# Fitting a nanobody to a PNPLA domain protein

The surface this nanobody covers is formed by the helical end of the target chain, its short tail, and a neighbouring helix tip and loop from early in the sequence. The target is a PNPLA domain-containing protein from Oscillospiraceae. Every structure and outcome here comes from a prediction model, with no assay behind it.

Target sequence: MKIGVALSGSGPGAQAAYAFADELMRCSVKIDLLSVTSLAAVSCMLWAKGLEPEEIHELMTLLEASHTPACGLRQIEKMGVFSPGAGCPLAVNSADIATGVTVIHTDQFHSDAWNLKTCPLAGNERAALIAAVSPYRDSPPLELDGMRLCDFSVRYGCPFFPLRMNAAEKILSVSFAGGASPAQIASSSLASLTGKNADLHYTVHLDDPEDPAGQIRNFVQENIVQIYHKMLF

Starting nanobody: QVQLVESGGGLVQAGGSLRLSCTASGRTFSDAIMAWFRQAPGKEREFLATVSWSNGRSYYMDSVKGRFTISRDKGKNTVYLQMDSLKPEDTAVYYCTALLSEDPDTNYWGQGTQVTVSS

Co-folded model of the target and the binder:
């Protein structure tokens, strides 16, 4: 069984989005490709590089305290945490603001089609995350090859494209919803609607920011029987 | 309605074994997913193992893989958890759950059975 998981969103809890994937694997749900965008992508990258939950928490705290997301990501990169690690295969999704051309940073497959391009993830982690989180906290898009890349979910919602390209047999989609601005509400609604392309979709709302990783793990535990039903049985 | 009744809990010494049973009353399972959870004092409820009623395929939480075995007996309308090489940290209330394919929005829960592992 080839299983893909899509994690997206910048609402409360997204900083600990990795915990969803980590808890699935602790429950013997193997993830063949993790496809991410938005703030959720940052903690997932750190997890995929082999960092422990405590380190991820500290680095996500540093990111949120930084003047800009780009500044925080630069500091994280300088600490050497993006060195190659044996982790879950990852695809980081972004899209060009003007044309909607999709750019996927991944090492799992290649495409140079005019409307969907891949870039190597190894060696480009910071750039991939800068693109994926824009415009979170007013961060500017990533300039790449004449494109201006931003959060894939703003235009397309659920980042399931890489999972289809990797021939996933079952897709689980999770969006971290929240925020009160019209743009945040619209993005969450789009992720939920396009999440219907998955075999199972959850929208996670965390109203209490105390221990978001623990709350996400509890969410997985409370839904694990349904996850087995839809994904594995 | 399905009612689940756990049995087989008790006190056992570390290194010992115990078999828990969960019997459905009220009707026979036709197509269900059965699972065992546990809850230690002061901790959140934790998934352990699951089995498909129809085909017997099973999955385990990594922490119990190799020590615990879930199984079912269709003739007795019963699901089992065989627990071997028990440790004091396995001390908890153990719960059986069922999710029926015809009612996938409702998990049925048993009352729980206490397992205490002495050092």
């Amino acid at each position: 069984m080839k299983i893909g998981v899509a994690l997206s969103g910048s609402g409360p809890g997204a900083q600990a989005a990795y915990a969803f994937a980590d808890e699935l694997m602790r429950c013997s749900v193997k993830i063949d490709l993790l496809s991410v965008t938005s703030l959720a992508a940052v903690s997932c990258m750190l997890w995929a590089k082999g960092l422990e939950p405590e380190e991820i928490h500290e680095l996500m705290t540093l990111l949120e305290a930084s003047h800009t997301p780009a500044c925080g990501l630069r500091q994280i990169e300088k600490m050497g945490v993006f060195s190659p690690g044996a982790g879950c295969p990852l695809a980081v999704n972004s899209a060009d603001i003007a044309t909607g051309v999709t750019v996927i940073h991944t090492d799992q497959f290649h495409s140079d089609a005019w409307n969907l391009k891949t870039c190597p993830l190894a060696g480009n982690e910071r750039a991939a995350l800068i693109a994926a989180v824009s415009p979170y906290r007013d961060s500017p898009p990533l300039e790449l090859d004449g494109m201006r890349l931003c959060d894939f979910s703003v235009r397309y919602g659920c980042p399931f494209f890489p999972l289809r390209m990797n021939a996933a047999e079952k897709i689980l989609s999770v969006s971290f919803a929240g925020g009160a601005s019209p743009a945040q509400i619209a993005s969450s609604s789009l992720a939920s609607l396009t999440g219907k392309n998955a075999d199972l979709h959850y929208t996670v709302h965390l109203d209490d920011p105390e221990d978001p990783a623990g709350q996400i793990r509890n969410f997985v535990q409370e839904n694990i029987v349904q996850i087995y039903h839809k994904m594995l049985f | 309605q399905v009612q689940l009744v756990e049995s087989g809990g008790g006190l056992v010494q570390a290194g010992g074994s115990l078999r828990l049973s969960c019997t459905a009353s009220g009707r026979t399972f036709s197509d269900a997913i059965m699972a065992w959870f546990r809850q230690a004092p002061g901790k959140e409820r934790e998934f352990l193992a699951t089995v498909s009623w129809s085909n017997g395929r099973s999955y385990y939480m990594d922490s119990v893989k190799g020590r615990f075995t879930i199984s079912r007996d269709k003739g007795k309308n019963t699901v089992y958890l065989q627990m071997d090489s028990l440790k004091p940290e396995d001390t908890a209330v153990y719960y059986c759950t069922a999710l029926l394919s015809e009612d996938p929005d409702t998990n049925y829960w048993g009352q729980g059975t206490q397992v205490t592992v002495s050092s």

Residues are numbered sequentially along each chain, with no antibody numbering scheme. At the start, the binder's framework residues F37, F47 and M61 lie against a strip of target that includes R26, C27, I224 and V225, while its CDRs meet V225, Y228, H229, L232 and F233. Each round mutates the parent sequence, meaning the best design so far, and is judged against it.

## Round 1

If the binder carried L to F at position 99 and S to D at position 101, would it lose grip on the target? Yes, its predicted grip would loosen greatly.

In the parent, CDR3 residue L99 rests against the target's V225 and H229, and S101 only grazes H229. The variant cannot be placed on the target with confidence, so its contacts are unknown. The larger ring, the new negative charge or both could be responsible. The starting sequence remains the parent.

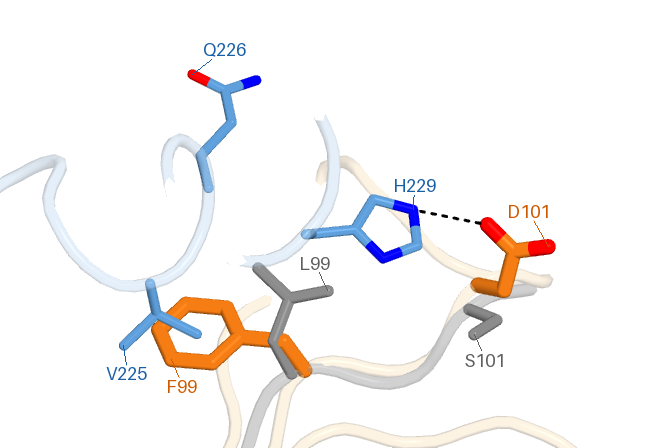
L to F at position 99 and S to D at position 101 near target V225, Q226 and H229, with old side chains gray, new ones orange and target residues blue. The close-ups each come from a single predicted structure, whose polar contacts are dashed; the text follows the consensus of the predictions, so the two can differ.

## Round 2

How does T to M at position 50 affect recognition of the target? Predicted recognition suffers badly.

The binder's T50, in CDR2, sits against the target's Y228 and F233. With methionine, no reliable complex emerges. A hydrophobic residue might seem suited to these rings, but this long, flexible chain may not fit where the compact threonine does. The mutation is dropped.

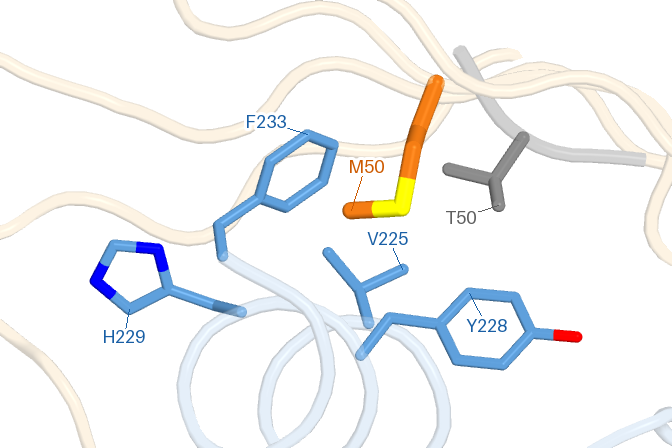
T to M at position 50, with target V225, Y228, H229 and F233.

## Round 3

True or false: T to I at position 50 strengthens binding. True, predicted binding improves by a large margin.

I50 keeps threonine's contacts with the target's Y228 and F233 and also reaches V225, although the binder's Y59 loses touch with target L232. Isoleucine branches at the beta carbon, as threonine does, but has an ethyl group in place of the hydroxyl. It probably fills this hydrophobic space better while keeping a similar shape near the backbone. This variant becomes the parent sequence.

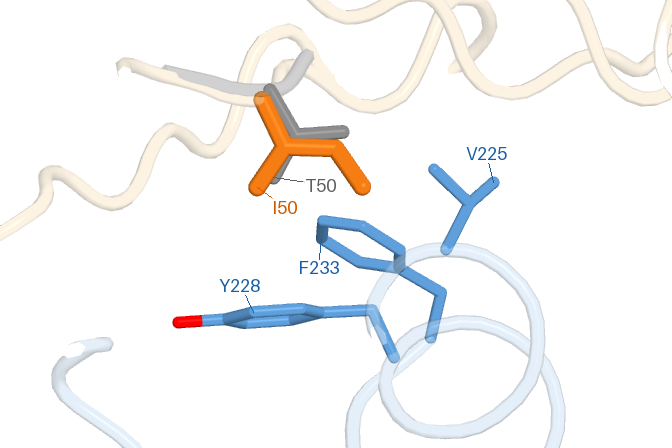
T to I at position 50, with target V225, Y228 and F233.

## Round 4

Does I to M at position 33 impair binding? Yes, binding is predicted to be impaired.

Both side chains at this CDR1 position touch the target's H229 and F233, so methionine gains no new partner. Meanwhile, the binder's I50 loses contact with F233. The longer chain may disturb the fit around that shared ring. The parent keeps I33.

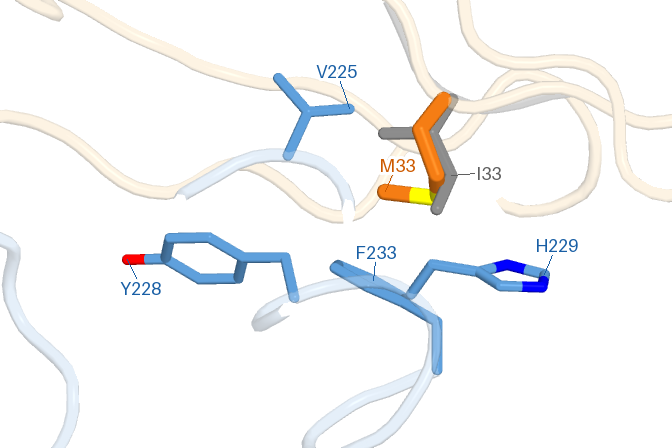
I to M at position 33, with target V225, Y228, H229 and F233.

## Round 5

Do I to T at position 50 and Y to S at position 59 together weaken binding? Yes, in the prediction they weaken it severely.

In the parent, CDR2 residues I50 and Y59 both lean on the target's Y228 and F233, and I50 also meets V225. Shrinking both removes much of the nonpolar surface facing those rings, and the model finds no dependable way to dock the variant. The return to threonine undoes the gain of round 3, so serine's own effect cannot be separated out. Neither mutation is kept.

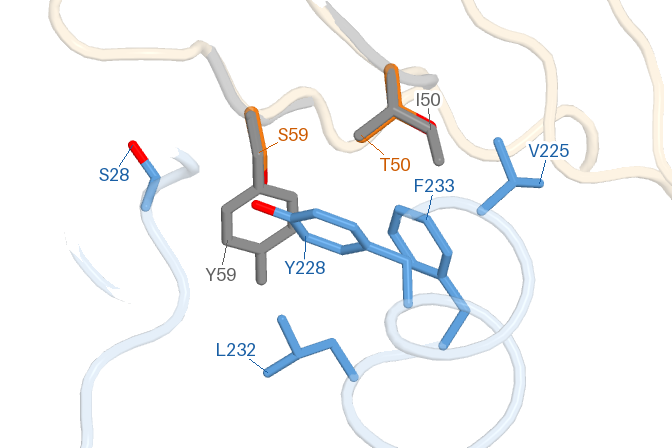
I to T at position 50 and Y to S at position 59, laid onto the parent's pose, with target S28, V225, Y228, L232 and F233.

## Round 6

Is complex formation favoured or disfavoured by I to D at position 33? Neither; predicted formation is about the same.

The binder's D33 still touches the target's F233, and it replaces isoleucine's nonpolar contact with H229 by a hydrogen bond. In CDR3, D105 gains a hydrogen bond to target Q226. These bonds may roughly repay the cost of stripping water from a charged group, which suggests that position 33 need not be hydrophobic. With no gain, the parent stays as it is.

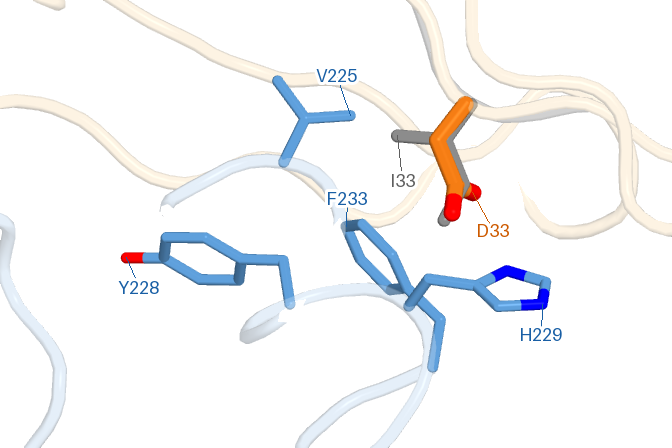
I to D at position 33, with target V225, Y228, H229 and F233.

## Round 7

With R to K at position 57 and N to L at position 107, would the binder lose grip? No, its grip is predicted to tighten.

In CDR2, R57 only brushes the target's L232 and F233, and K57 brushes F233 alone. In CDR3, the glancing contact of N107 with target V225 becomes proper packing with leucine, a natural partner for valine. The binder's Y59 also regains L232. The leucine offers the more visible explanation, but the mutations arrive together and neither can claim the credit. Both enter the parent sequence.

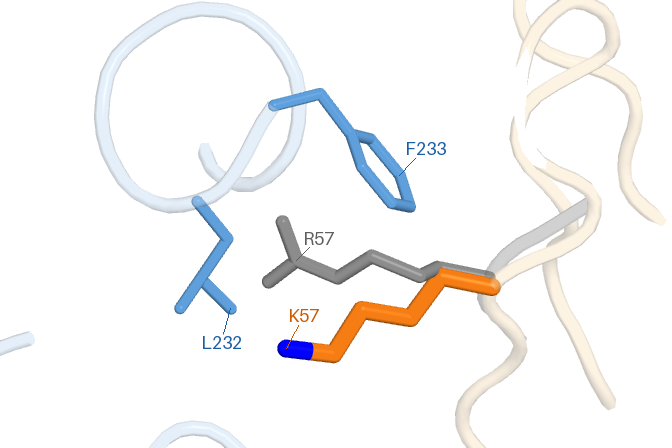
R to K at position 57, with target L232 and F233.

## Round 8

What does I to L at position 50 do to recognition? Predicted recognition suffers greatly.

L50 still touches the target's Y228 and F233 but no longer meets V225. The binder's neighbouring residues rearrange their contacts: I33 picks up V225 and Y228, F47 loses Y228, and Y59 loses L232. Leucine has the same atoms as isoleucine but branches one carbon further out. Taken with the methionine result, this suggests that the site needs a beta-branched shape as well as hydrophobicity. I50 stays.

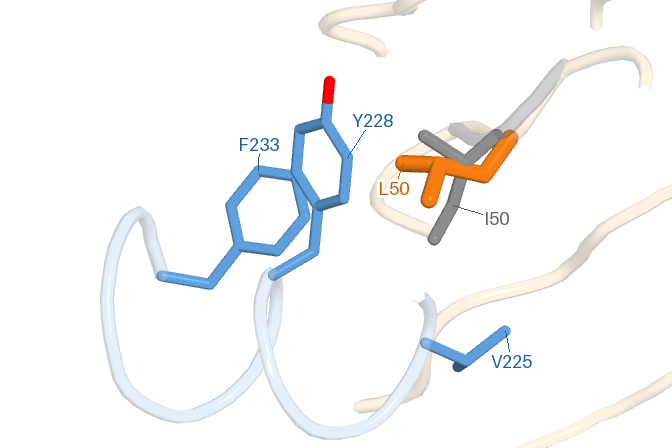
I to L at position 50, with target V225, Y228 and F233.

## Round 9

True or false: L to F at position 99 with L to N at position 107 strengthens binding. False; predicted binding gets weaker.

The binder's F99 touches the target's V225 and H229, just as leucine does, so the extra bulk finds no new partner. N107 gives up the packing against V225 and makes no lasting contact. Either the ring's fit or the lost packing could explain the decline. Both leucines are retained.

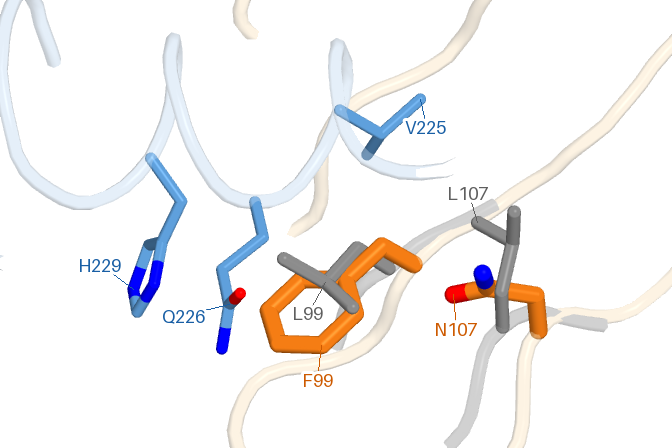
L to F at position 99 and L to N at position 107, with target V225, Q226 and H229.

## Round 10

Does L to V at position 99 impair binding? Yes, the model predicts that it does.

The binder's L99 spans the target's V225 and H229, which lie about a helical turn apart. Valine, one carbon shorter, keeps V225 but loses H229. Since both residues are hydrophobic, reach is the likely difference. The mutation is set aside.

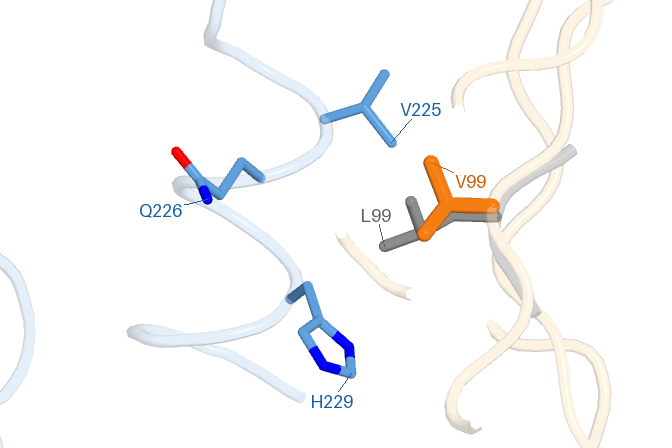
L to V at position 99, with target V225, Q226 and H229.

## Round 11

Does Y to L at position 59 weaken binding? Yes, it causes a large predicted loss.

The binder's Y59 stretches across the target's S28, Y228, L232 and F233. Leucine holds on to S28 and Y228 but loses the tail residues L232 and F233. It has neither tyrosine's broad ring nor a polar group with which to make up for the lost packing, which may explain the drop. Y59 remains.

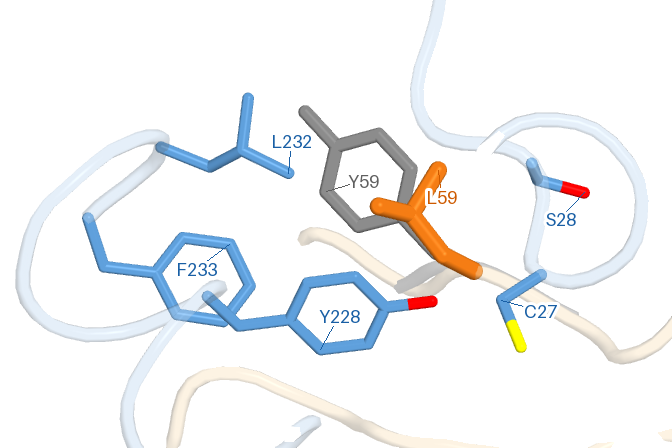
Y to L at position 59, with target C27, S28, Y228, L232 and F233.

## Round 12

Is complex formation favoured or disfavoured by T to D at position 28 together with I to T at position 33? It is predicted to be favoured.

Both positions are in CDR1. The binder's residue 28 has no persistent contact with the target before or after. T33 keeps isoleucine's contacts with the target's H229 and F233, adds V225, and forms a hydrogen bond to H229. Its methyl and hydroxyl groups plausibly suit a spot where nonpolar side chains border a histidine.

CDR3 also engages more closely. L99 now touches target Q226, the backbone of P104 hydrogen-bonds to Q226, and S101 hydrogen-bonds to H229. Elsewhere, binder F47 loses Y228 and Y59 loses L232. The contacts point toward T33, but an indirect contribution from D28 cannot be excluded. Both mutations join the parent sequence.

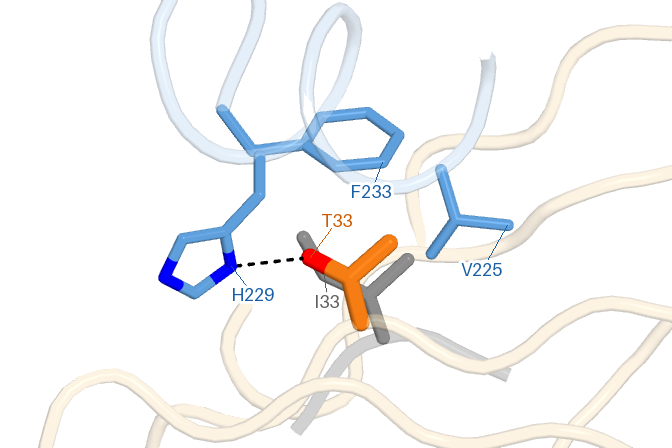
I to T at position 33, with target V225, H229 and F233.

## Round 13

If S to A at position 52 and L to N at position 107 were made, would the binder lose grip? No, its predicted grip stays about the same.

In CDR2, A52 touches the target's F233 as serine does, suggesting that the hydroxyl is dispensable. N107 reduces the packing against target V225 to a faint touch. Either L107 matters little in this parent or the alanine offsets its loss, so this is further reason not to credit leucine alone for round 7. The parent is unchanged.

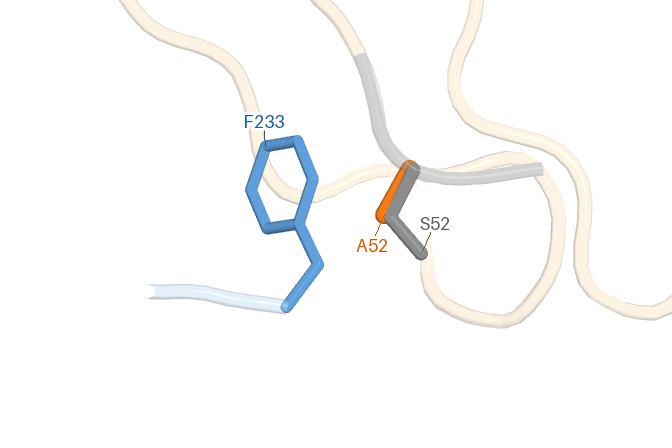
S to A at position 52, with target F233.

## Round 14

How is recognition affected by Y to D at position 59? Predicted recognition looks essentially the same.

The binder's D59 keeps contact with the target's S28 and Y228 and loses F233, much as leucine does in round 11. Unlike leucine, it forms a hydrogen bond to Y228, which may compensate for the missing ring. The comparison is imperfect because the parent has changed since then, and Y59 no longer has an L232 contact to lose. Tyrosine is kept.

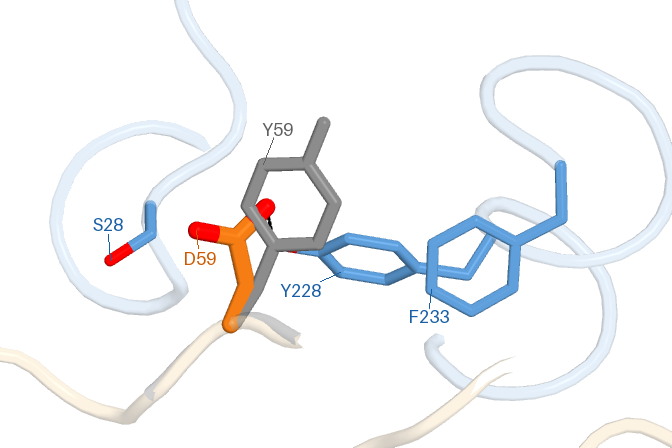
Y to D at position 59, with target S28, Y228 and F233.

## Round 15

True or false: L to N at position 99 strengthens binding. False; binding is expected to weaken.

The binder's L99 lies against the target's V225, Q226 and H229, whereas asparagine touches only H229. A new backbone hydrogen bond from binder S101 to H229 does not make up the difference. Asparagine resembles leucine in shape, but its polar amide is probably a poor partner for V225. The parent keeps L99.

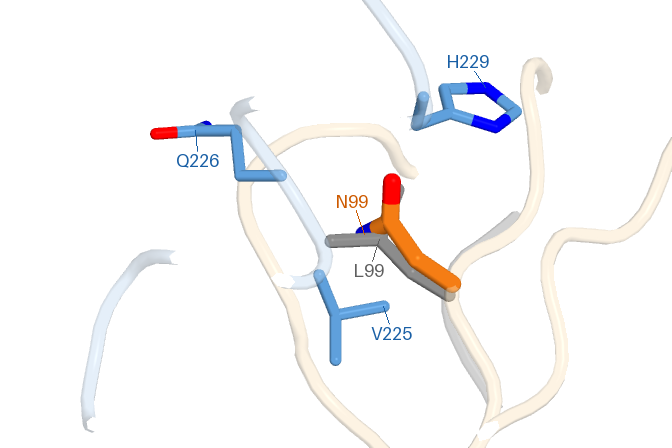
L to N at position 99, with target V225, Q226 and H229.

## What the target wants from a binder

The best design is the one from round 12. It carries D28, T33, I50, K57 and L107, ranks far above the start, and has a confidently predicted interface.

Final nanobody: QVQLVESGGGLVQAGGSLRLSCTASGRDFSDATMAWFRQAPGKEREFLAIVSWSNGKSYYMDSVKGRFTISRDKGKNTVYLQMDSLKPEDTAVYYCTALLSEDPDTLYWGQGTQVTVSS

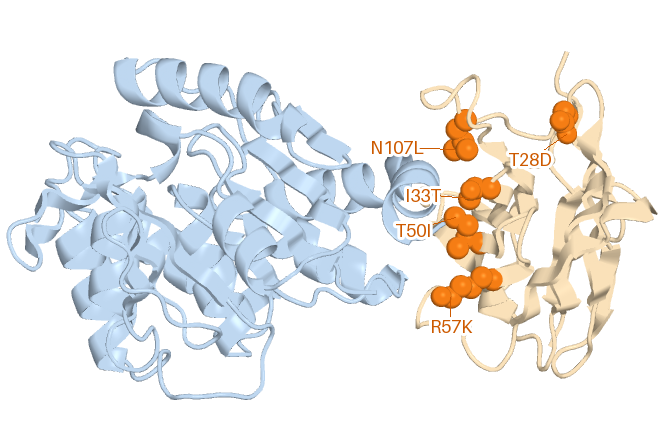
The whole final complex, with the target pale blue, the binder pale orange and the side chains that differ from the start as orange spheres.

The predictions favor close, well-shaped packing on the target's V225, Y228 and F233, bordered by hydrogen bonds to H229 and Q226. Binder position 50 gives the clearest signal, with hydrophobic, beta-branched isoleucine far ahead of the other residues tried. Position 99 does best with leucine, which is nonpolar and long enough to span V225 and H229.

Position 33 accepts a short side chain that can hydrogen-bond to H229, and threonine appears in the best design, alongside D28. Position 59 works with tyrosine's broad ring or with an aspartate that bonds to Y228. K57 and L107 help as a pair, though their separate value is unresolved.

The binder's framework supplies the rest: F37 and F47 cover target I224, M61 meets R26 and C27, and Y60, D62 and K65 hydrogen-bond to R26 or S28. These residues are never mutated, so their alternatives are untested.

The predictions argue against methionine at binder positions 33 and 50, leucine at 50 and 59, valine or asparagine at 99, and shrinking 50 and 59 together. Phenylalanine at 99 also fares poorly, although it is only tried alongside other mutations.